Designing a minibinder for a Nonomuraea ANTAR domain-containing protein

The target, an ANTAR domain-containing protein from Nonomuraea, or possibly one domain of it: MTRLPAGSENLTMYCVLIVVDTPGRRVSGARLRAALTDSAAGNDRTEHIFMDVRDGLLALVLYLRAADLDVARLKAEQLCRRAMAVATPPDALWMIRSTTVL

The starting design, a 73-residue minibinder: PEEEVEFGEIDLEDLEGMSLEELLALLKKALMRMMKALESDRPDDDDLKELAKLIQRVLRVVLQEEEKRRRQQ

Here is the predicted structure of the unmutated complex.
């Protein structure tokens, strides 16, 4: 009998590095961290977020559980987009430059 | 697969001399070691702090290299 929690036994932990262009802006690391924490689903705990923020550029490393690499990449990008939308004003220009599953 | 702890002697200046490929490999190694420690029932707080410091330092240098690439395009 397959149970719904059985999917969690098939999940692998991935480390995903995301680089985001933020032209003309230095994003608040504290706000971004809070937004990432608030945006994470219950099963995708992001208590271990590494980030470095510079003028016009930032990097994130996220630990994510996923069934495979492609899912991990998509989860990481979705989480990043949600958090950036919360952490920056509506008129902020930003875009993901790269997403690397390490 | 070597998971030996050799991180305590790496200076920031040593990191700045590394290629992006070497930096990403080091970052992966440190991240995987940290995850292994976090999965244990008895994580050593001092080891976790040193790993976190290393990961943060490597990430800073990676971002510096990405910044250089943006300027050179």

The site lies mostly on the target's strands, where nonpolar residues such as L17, F50, A59 and V61 accompany charged ones such as D21, D52, R54 and R97. The binder lays its second helix against target H48, F50, Y63 and L102, and its third along a path from F50 to R97.

Every structure and binding effect here comes from computation, with nothing measured. Each variant is made from the best design so far, called the reference, and compared with it.

What happens if we make L31V in the binder's second helix and L63Y in its third?

Prediction: Binding is much weaker, and the variant cannot be placed reliably on the target. In the reference, binder L31 rests on target C15, F50, V61 and Y63, while binder L63 fits against D52, R54, L57, L58 and A59. Valine may be too short or tyrosine too bulky, but the pair cannot tell us which.

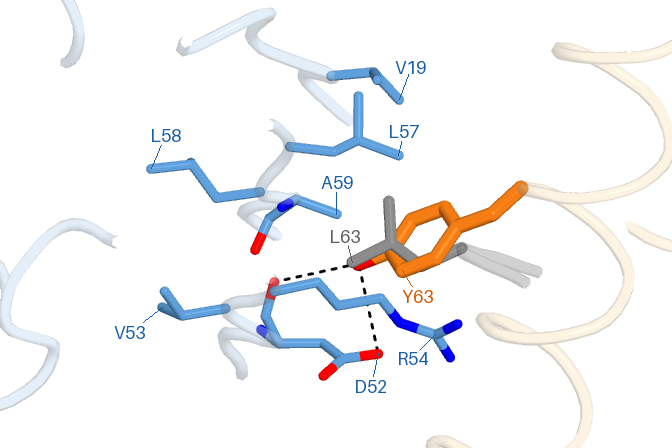
Binder L63Y beside target D52, R54, L57 and A59, with the old side chain gray, the new one orange and target residues blue. Each close-up shows one of several predicted models, with close polar atoms joined by dashes; the discussion ignores those that don't recur across predictions.

How about E22Q in the second helix with R70T in the third?

Prediction: Binding is stronger, and this variant becomes the reference. Position 22 has no lasting contact with the target either way. Binder R70 hydrogen-bonds to the backbone of target G56 but lies close to the like-charged R97, whereas threonine hydrogen-bonds to R97. Binder E67 also gains packing against target R54. Removing an arginine pairing may help, though neither swap is tested alone.

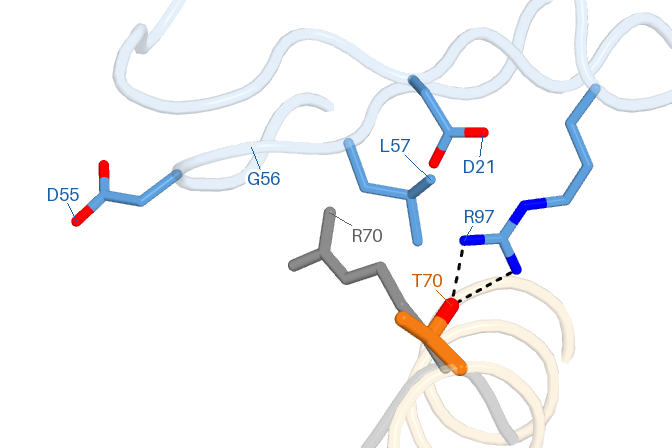
Binder R70T near target G56 and R97.

What does trimming a second-helix leucine, L24A, do?

Prediction: It weakens binding. Binder L24 only grazes target L17 and L102, and alanine keeps no stable contact. Packing shifts elsewhere too: binder L31, for example, trades target F50 for L102, and binder L27 loses L102. The leucine may help seat the helix.

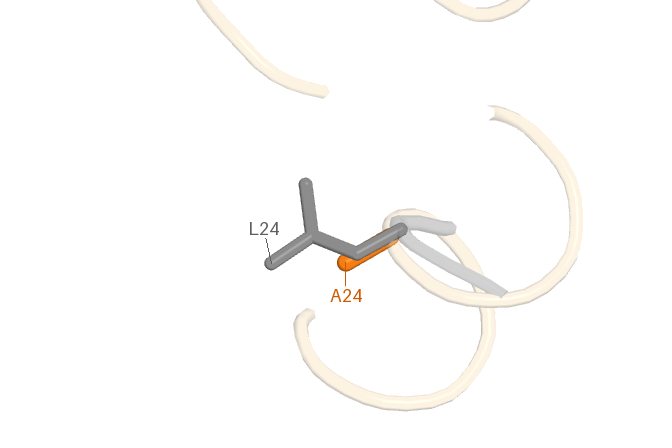
Binder L24A, with the old binder overlaid on the new pose and no target residue near enough to draw.

And if we enlarge the same residue with L24F?

Prediction: Again binding is weaker. The ring settles against target L17 and T100 and binder L63 picks up V53, while binder E67 loses its packing on R54. The larger side chain may gain its contacts at the expense of fit elsewhere.

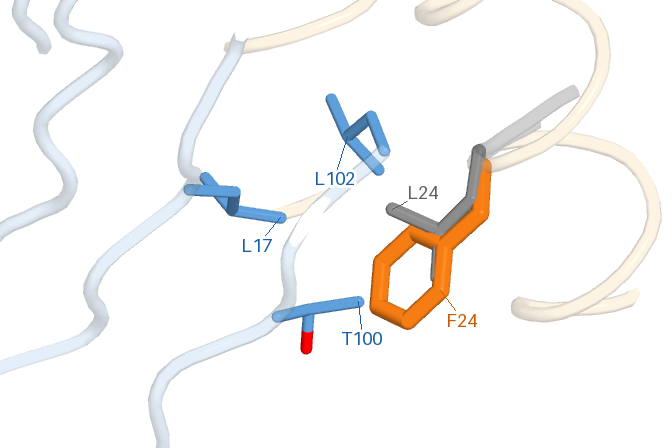
Binder L24F with target L17, T100 and L102.

What follows from L59M, which exchanges one nonpolar side chain for another in the third helix?

Prediction: Much weaker binding follows. Binder L59 sits on target F50, M51, D52, A59 and V61, and methionine keeps most of these, exchanging D52 for L60. The contacts hardly explain so large a loss. Perhaps branched leucine fits here better than a long, flexible chain.

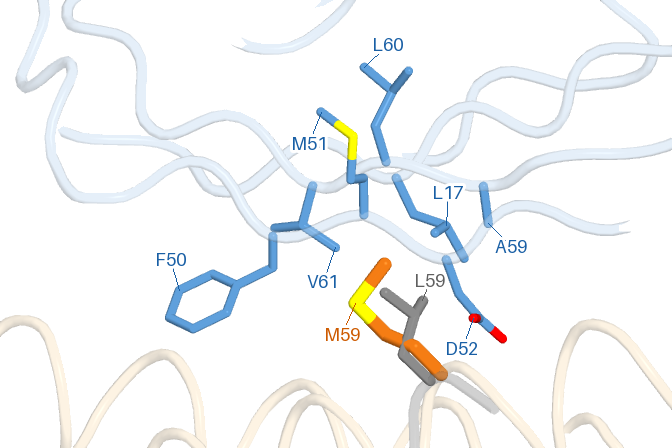
Binder L59M among target F50, M51, A59, L60 and V61.

Suppose we combine L24Y, L63I and Q64N. Which way does binding move?

Prediction: It becomes weaker. Binder Y24 lies against target L17, T100 and L102, I63 keeps the leucine's partners, and N64 hydrogen-bonds to target R54, which glutamine only brushes. These contacts look favorable and leave the decline unexplained.

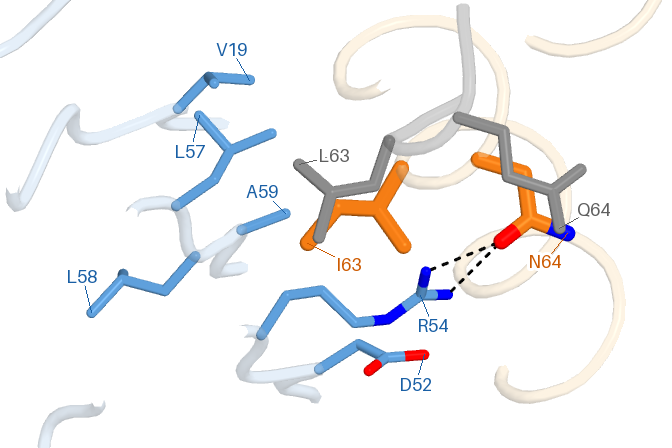
Binder L63I and Q64N near target D52, R54 and L57.

What if three binder residues turn polar, through L24K, I55E and L59Q?

Prediction: Binding is far weaker, with no dependable model of the complex. Binder I55 and L59 both cover target F50 in the reference. Burying a charge or an amide against that ring would probably be costly, although the swaps' separate shares are unknown.

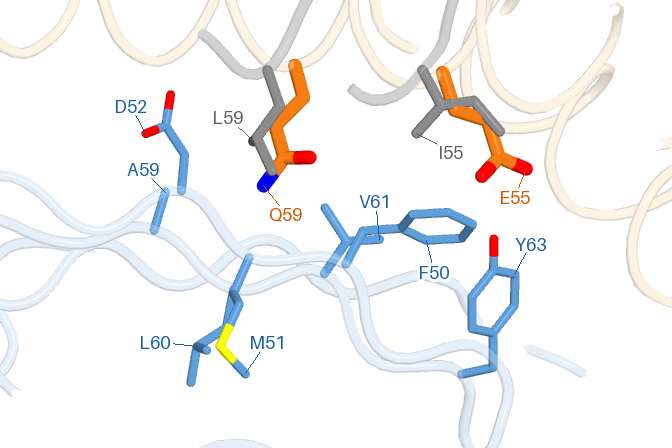
Binder L59Q and I55E near target F50, M51 and V61.

How do L24F, M34E and E66D fare together?

Prediction: They give much weaker binding. Binder F24 meets target L17. E34 hydrogen-bonds to target H48 and Y63 but brings a charge against F50, which methionine touches lightly. D66 keeps the salt bridge to target R97 while losing glutamate's backbone hydrogen bond with it and its packing on V19. Binder E67 also stops packing against R54. Since L24F alone costs less, the other swaps probably add to the damage.

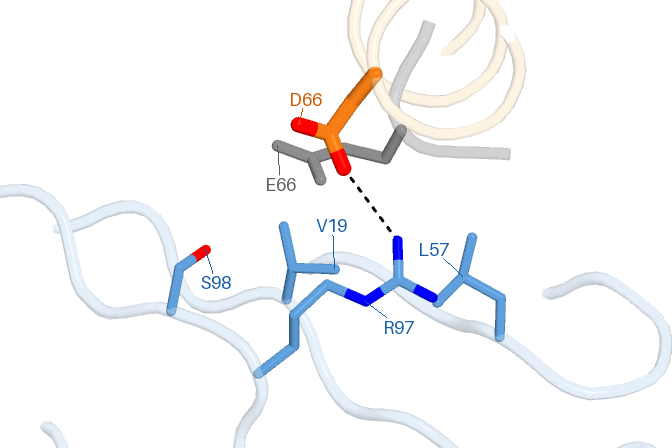
Binder E66D with target V19 and R97.

What should we expect from L59A, Q64T and E66Q, all in the third helix?

Prediction: Binding is much weaker, and the binder's position is uncertain. Alanine lacks most of the side chain that binder L59 sets against target F50 and V61, and glutamine lacks the charge that pairs E66 with target R97. Either loss could matter, and Q64T cannot be judged separately.

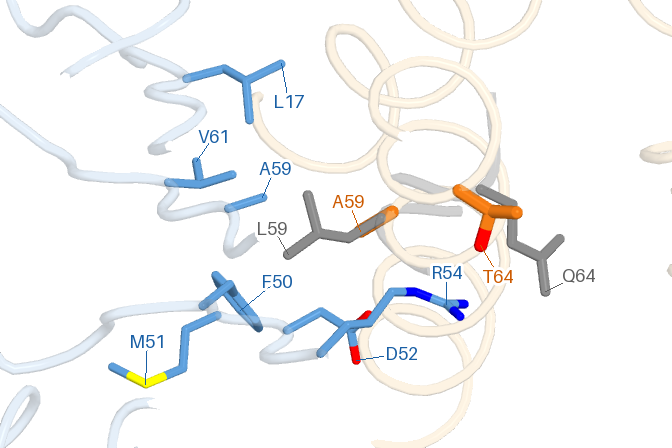
Binder L59A and Q64T overlaid on the earlier design's pose, near target F50, R54 and V61.

What does an aromatic residue do in the second helix, with M34Y?

Prediction: It makes binding stronger, and the reference now carries E22Q, M34Y and R70T. Where methionine skims target F50 and Y63, tyrosine packs against F50. This swap stands alone, so it earns the credit, plausibly because its broad ring covers the target's ring better.

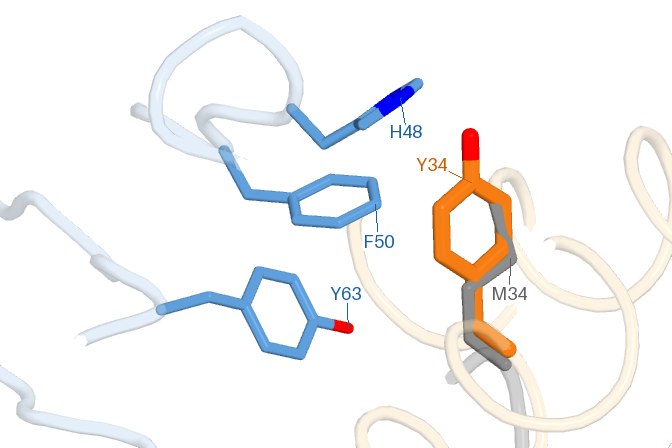
Binder M34Y with target H48, F50 and Y63.

How does L59M behave in this new reference?

Prediction: Binding is once more far weaker. Methionine makes the same exchange of target D52 for L60. Seeing this in both backgrounds supports a preference for leucine's shape.

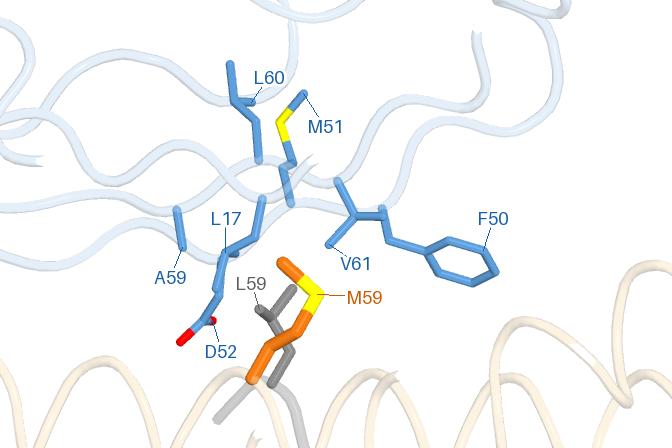
Binder L59M beside target F50, D52, L60 and V61.

And when L59M comes with Y34L and M35I?

Prediction: The result is much weaker binding and no trustworthy arrangement of the two chains. The swaps remove the binder ring that meets target F50 and alter M35, which leans on target Y63. L59M is damaging by itself, so we learn little about its companions.

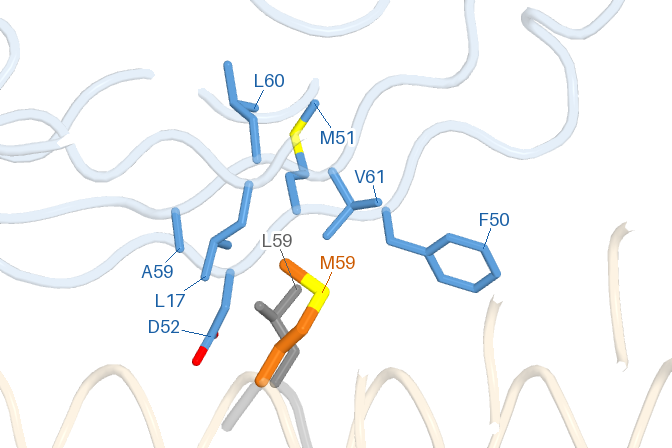
Binder L59M near target F50, M51 and V61.

What happens with an acid in the third helix, L63D?

Prediction: Binding weakens sharply, and no clear pose emerges. Binder L63 has charged neighbors in target D52 and R54, but it also covers L57, L58 and A59. Aspartate likely gives up that nonpolar packing and may be repelled by D52.

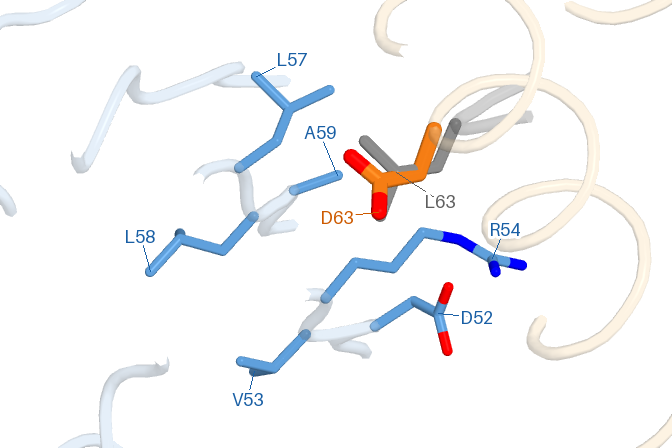
Binder L63D overlaid on the earlier design's pose, among target D52, R54, L57 and A59.

What about exchanging one positive residue for another, R60K?

Prediction: Binding is essentially unchanged, and the reference keeps R60. Both side chains only brush target D52 and R54 from the third helix, so there is probably little to disturb.

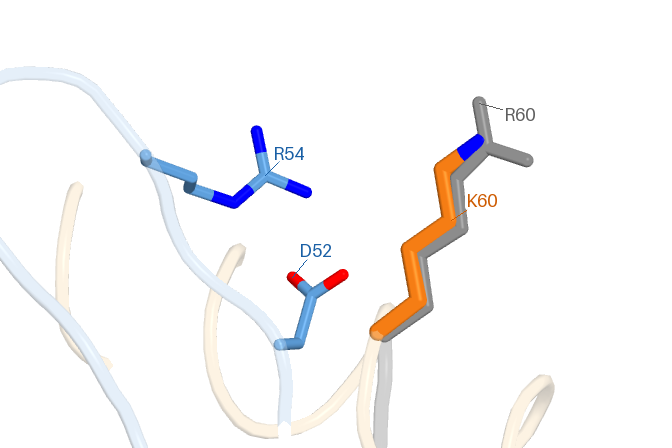
Binder R60K with target D52 and R54.

Where does L63D lead when joined by T70N and, at the binder's tail, Q73S?

Prediction: It leads to far weaker binding, with the complex poorly defined. In the reference, binder T70 hydrogen-bonds to target R97 and Q73 has no consistent partner. L63D alone could account for the drop.

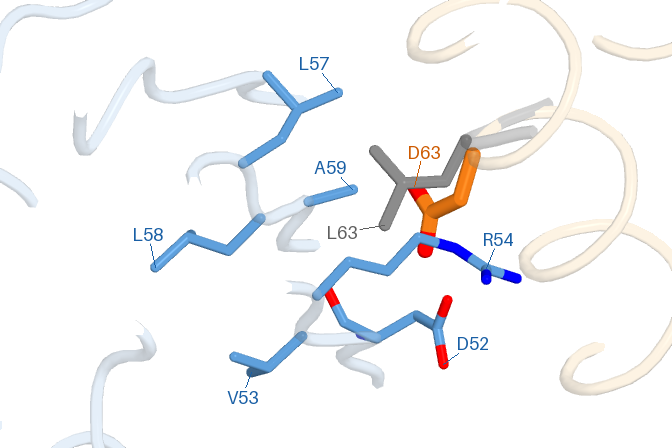
Binder L63D superimposed on the earlier design's pose, near target D52, R54 and L58.

How does the third helix respond to I55V, L59N and E67N?

Prediction: Binding is much weaker, and the new contacts cannot be assigned reliably. The swaps shorten one residue over target F50, make another polar, and remove the charge behind binder E67's salt bridge to target R54. Any of these could contribute.

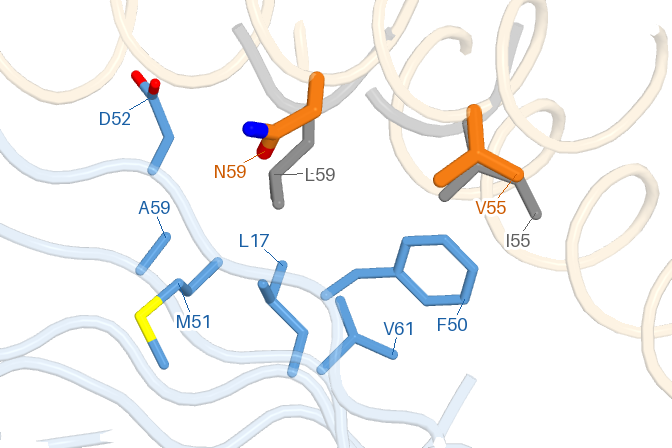
Binder L59N and I55V overlaid on the earlier design's pose, near target F50, M51 and V61.

What comes of a single swap in the same helix, V62K?

Prediction: Binding becomes far weaker, and the binder finds no convincing placement. Binder V62 makes only glancing contact with target L17, yet its identity matters. A long, charged lysine probably suits this nonpolar spot poorly.

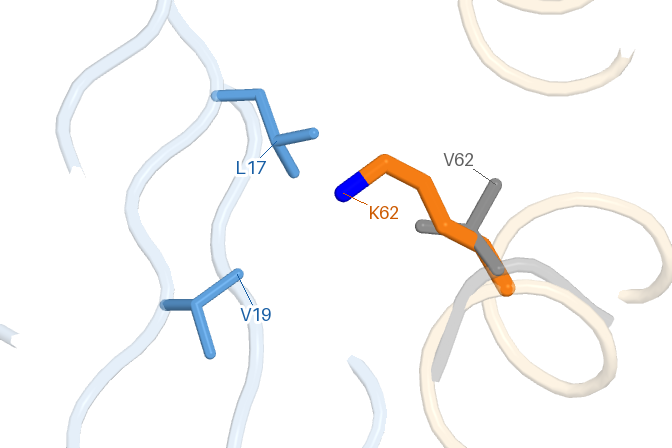
Binder V62K overlaid on the earlier design's pose, with target L17 and V19.

What do A52E, V62I and T70K do together in the third helix?

Prediction: Binding is stronger, and all three enter the reference. Binder E52 lies against target F50, as alanine does. I62 packs against target L17, which valine scarcely reaches. K70 replaces threonine's hydrogen bond to target R97 with packing on that residue, a salt bridge to D21 and a hydrogen bond to the G56 backbone. Binder E66 loses its backbone hydrogen bond with R97. Fuller packing and the new charge pair are plausible causes, but no swap is isolated.

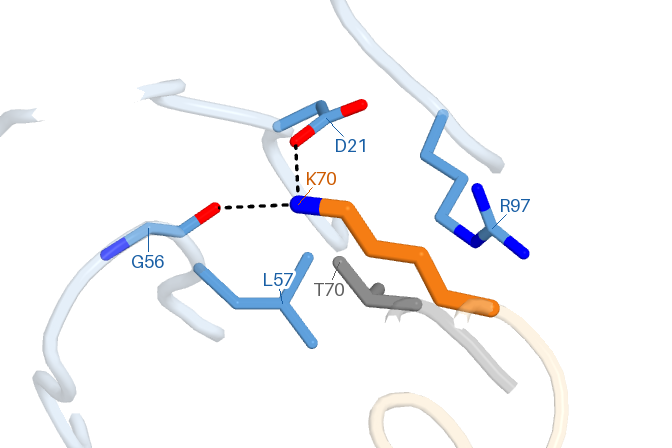
Binder T70K with target D21, G56 and R97.

This variant is the best overall. It carries E22Q, M34Y, A52E, V62I and R70K relative to the start, its predicted binding is much stronger than the start's, and its interface is modelled with confidence.

The final design: PEEEVEFGEIDLEDLEGMSLEQLLALLKKALMRYMKALESDRPDDDDLKELEKLIQRVLRVILQEEEKRKRQQ

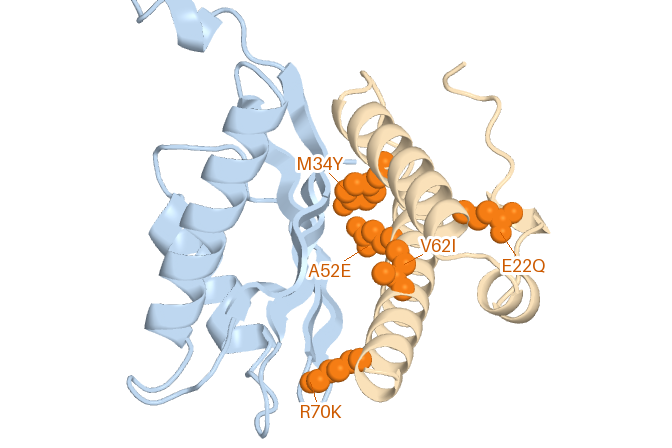
The whole final complex, with the target pale blue, the binder pale orange and side chains that differ from the start as orange spheres.

So what does this target want from a binder? The predictions favor a closely fitted nonpolar core: binder L31, I55 and L59 around target F50, and binder L63 against target L57, L58 and A59. The case for leucine is clearest at 59, where even methionine does badly, while the evidence for 31 and 55 comes from contacts and combined swaps. Tyrosine is favored at binder position 34, next to target F50, and leucine at 24 does better than either alanine or phenylalanine.

Farther along the third helix, the favored design has a branched nonpolar residue at 62 facing target L17, followed by long side chains of complementary charge: binder E66 for target R97, E67 for R54 and K70 for D21. The predictions argue against aspartate at 63, lysine at 62 and small or polar replacements for L59. They also caution against adding bulk simply to gain contacts, since a variant can touch more of the target and still have weaker predicted binding.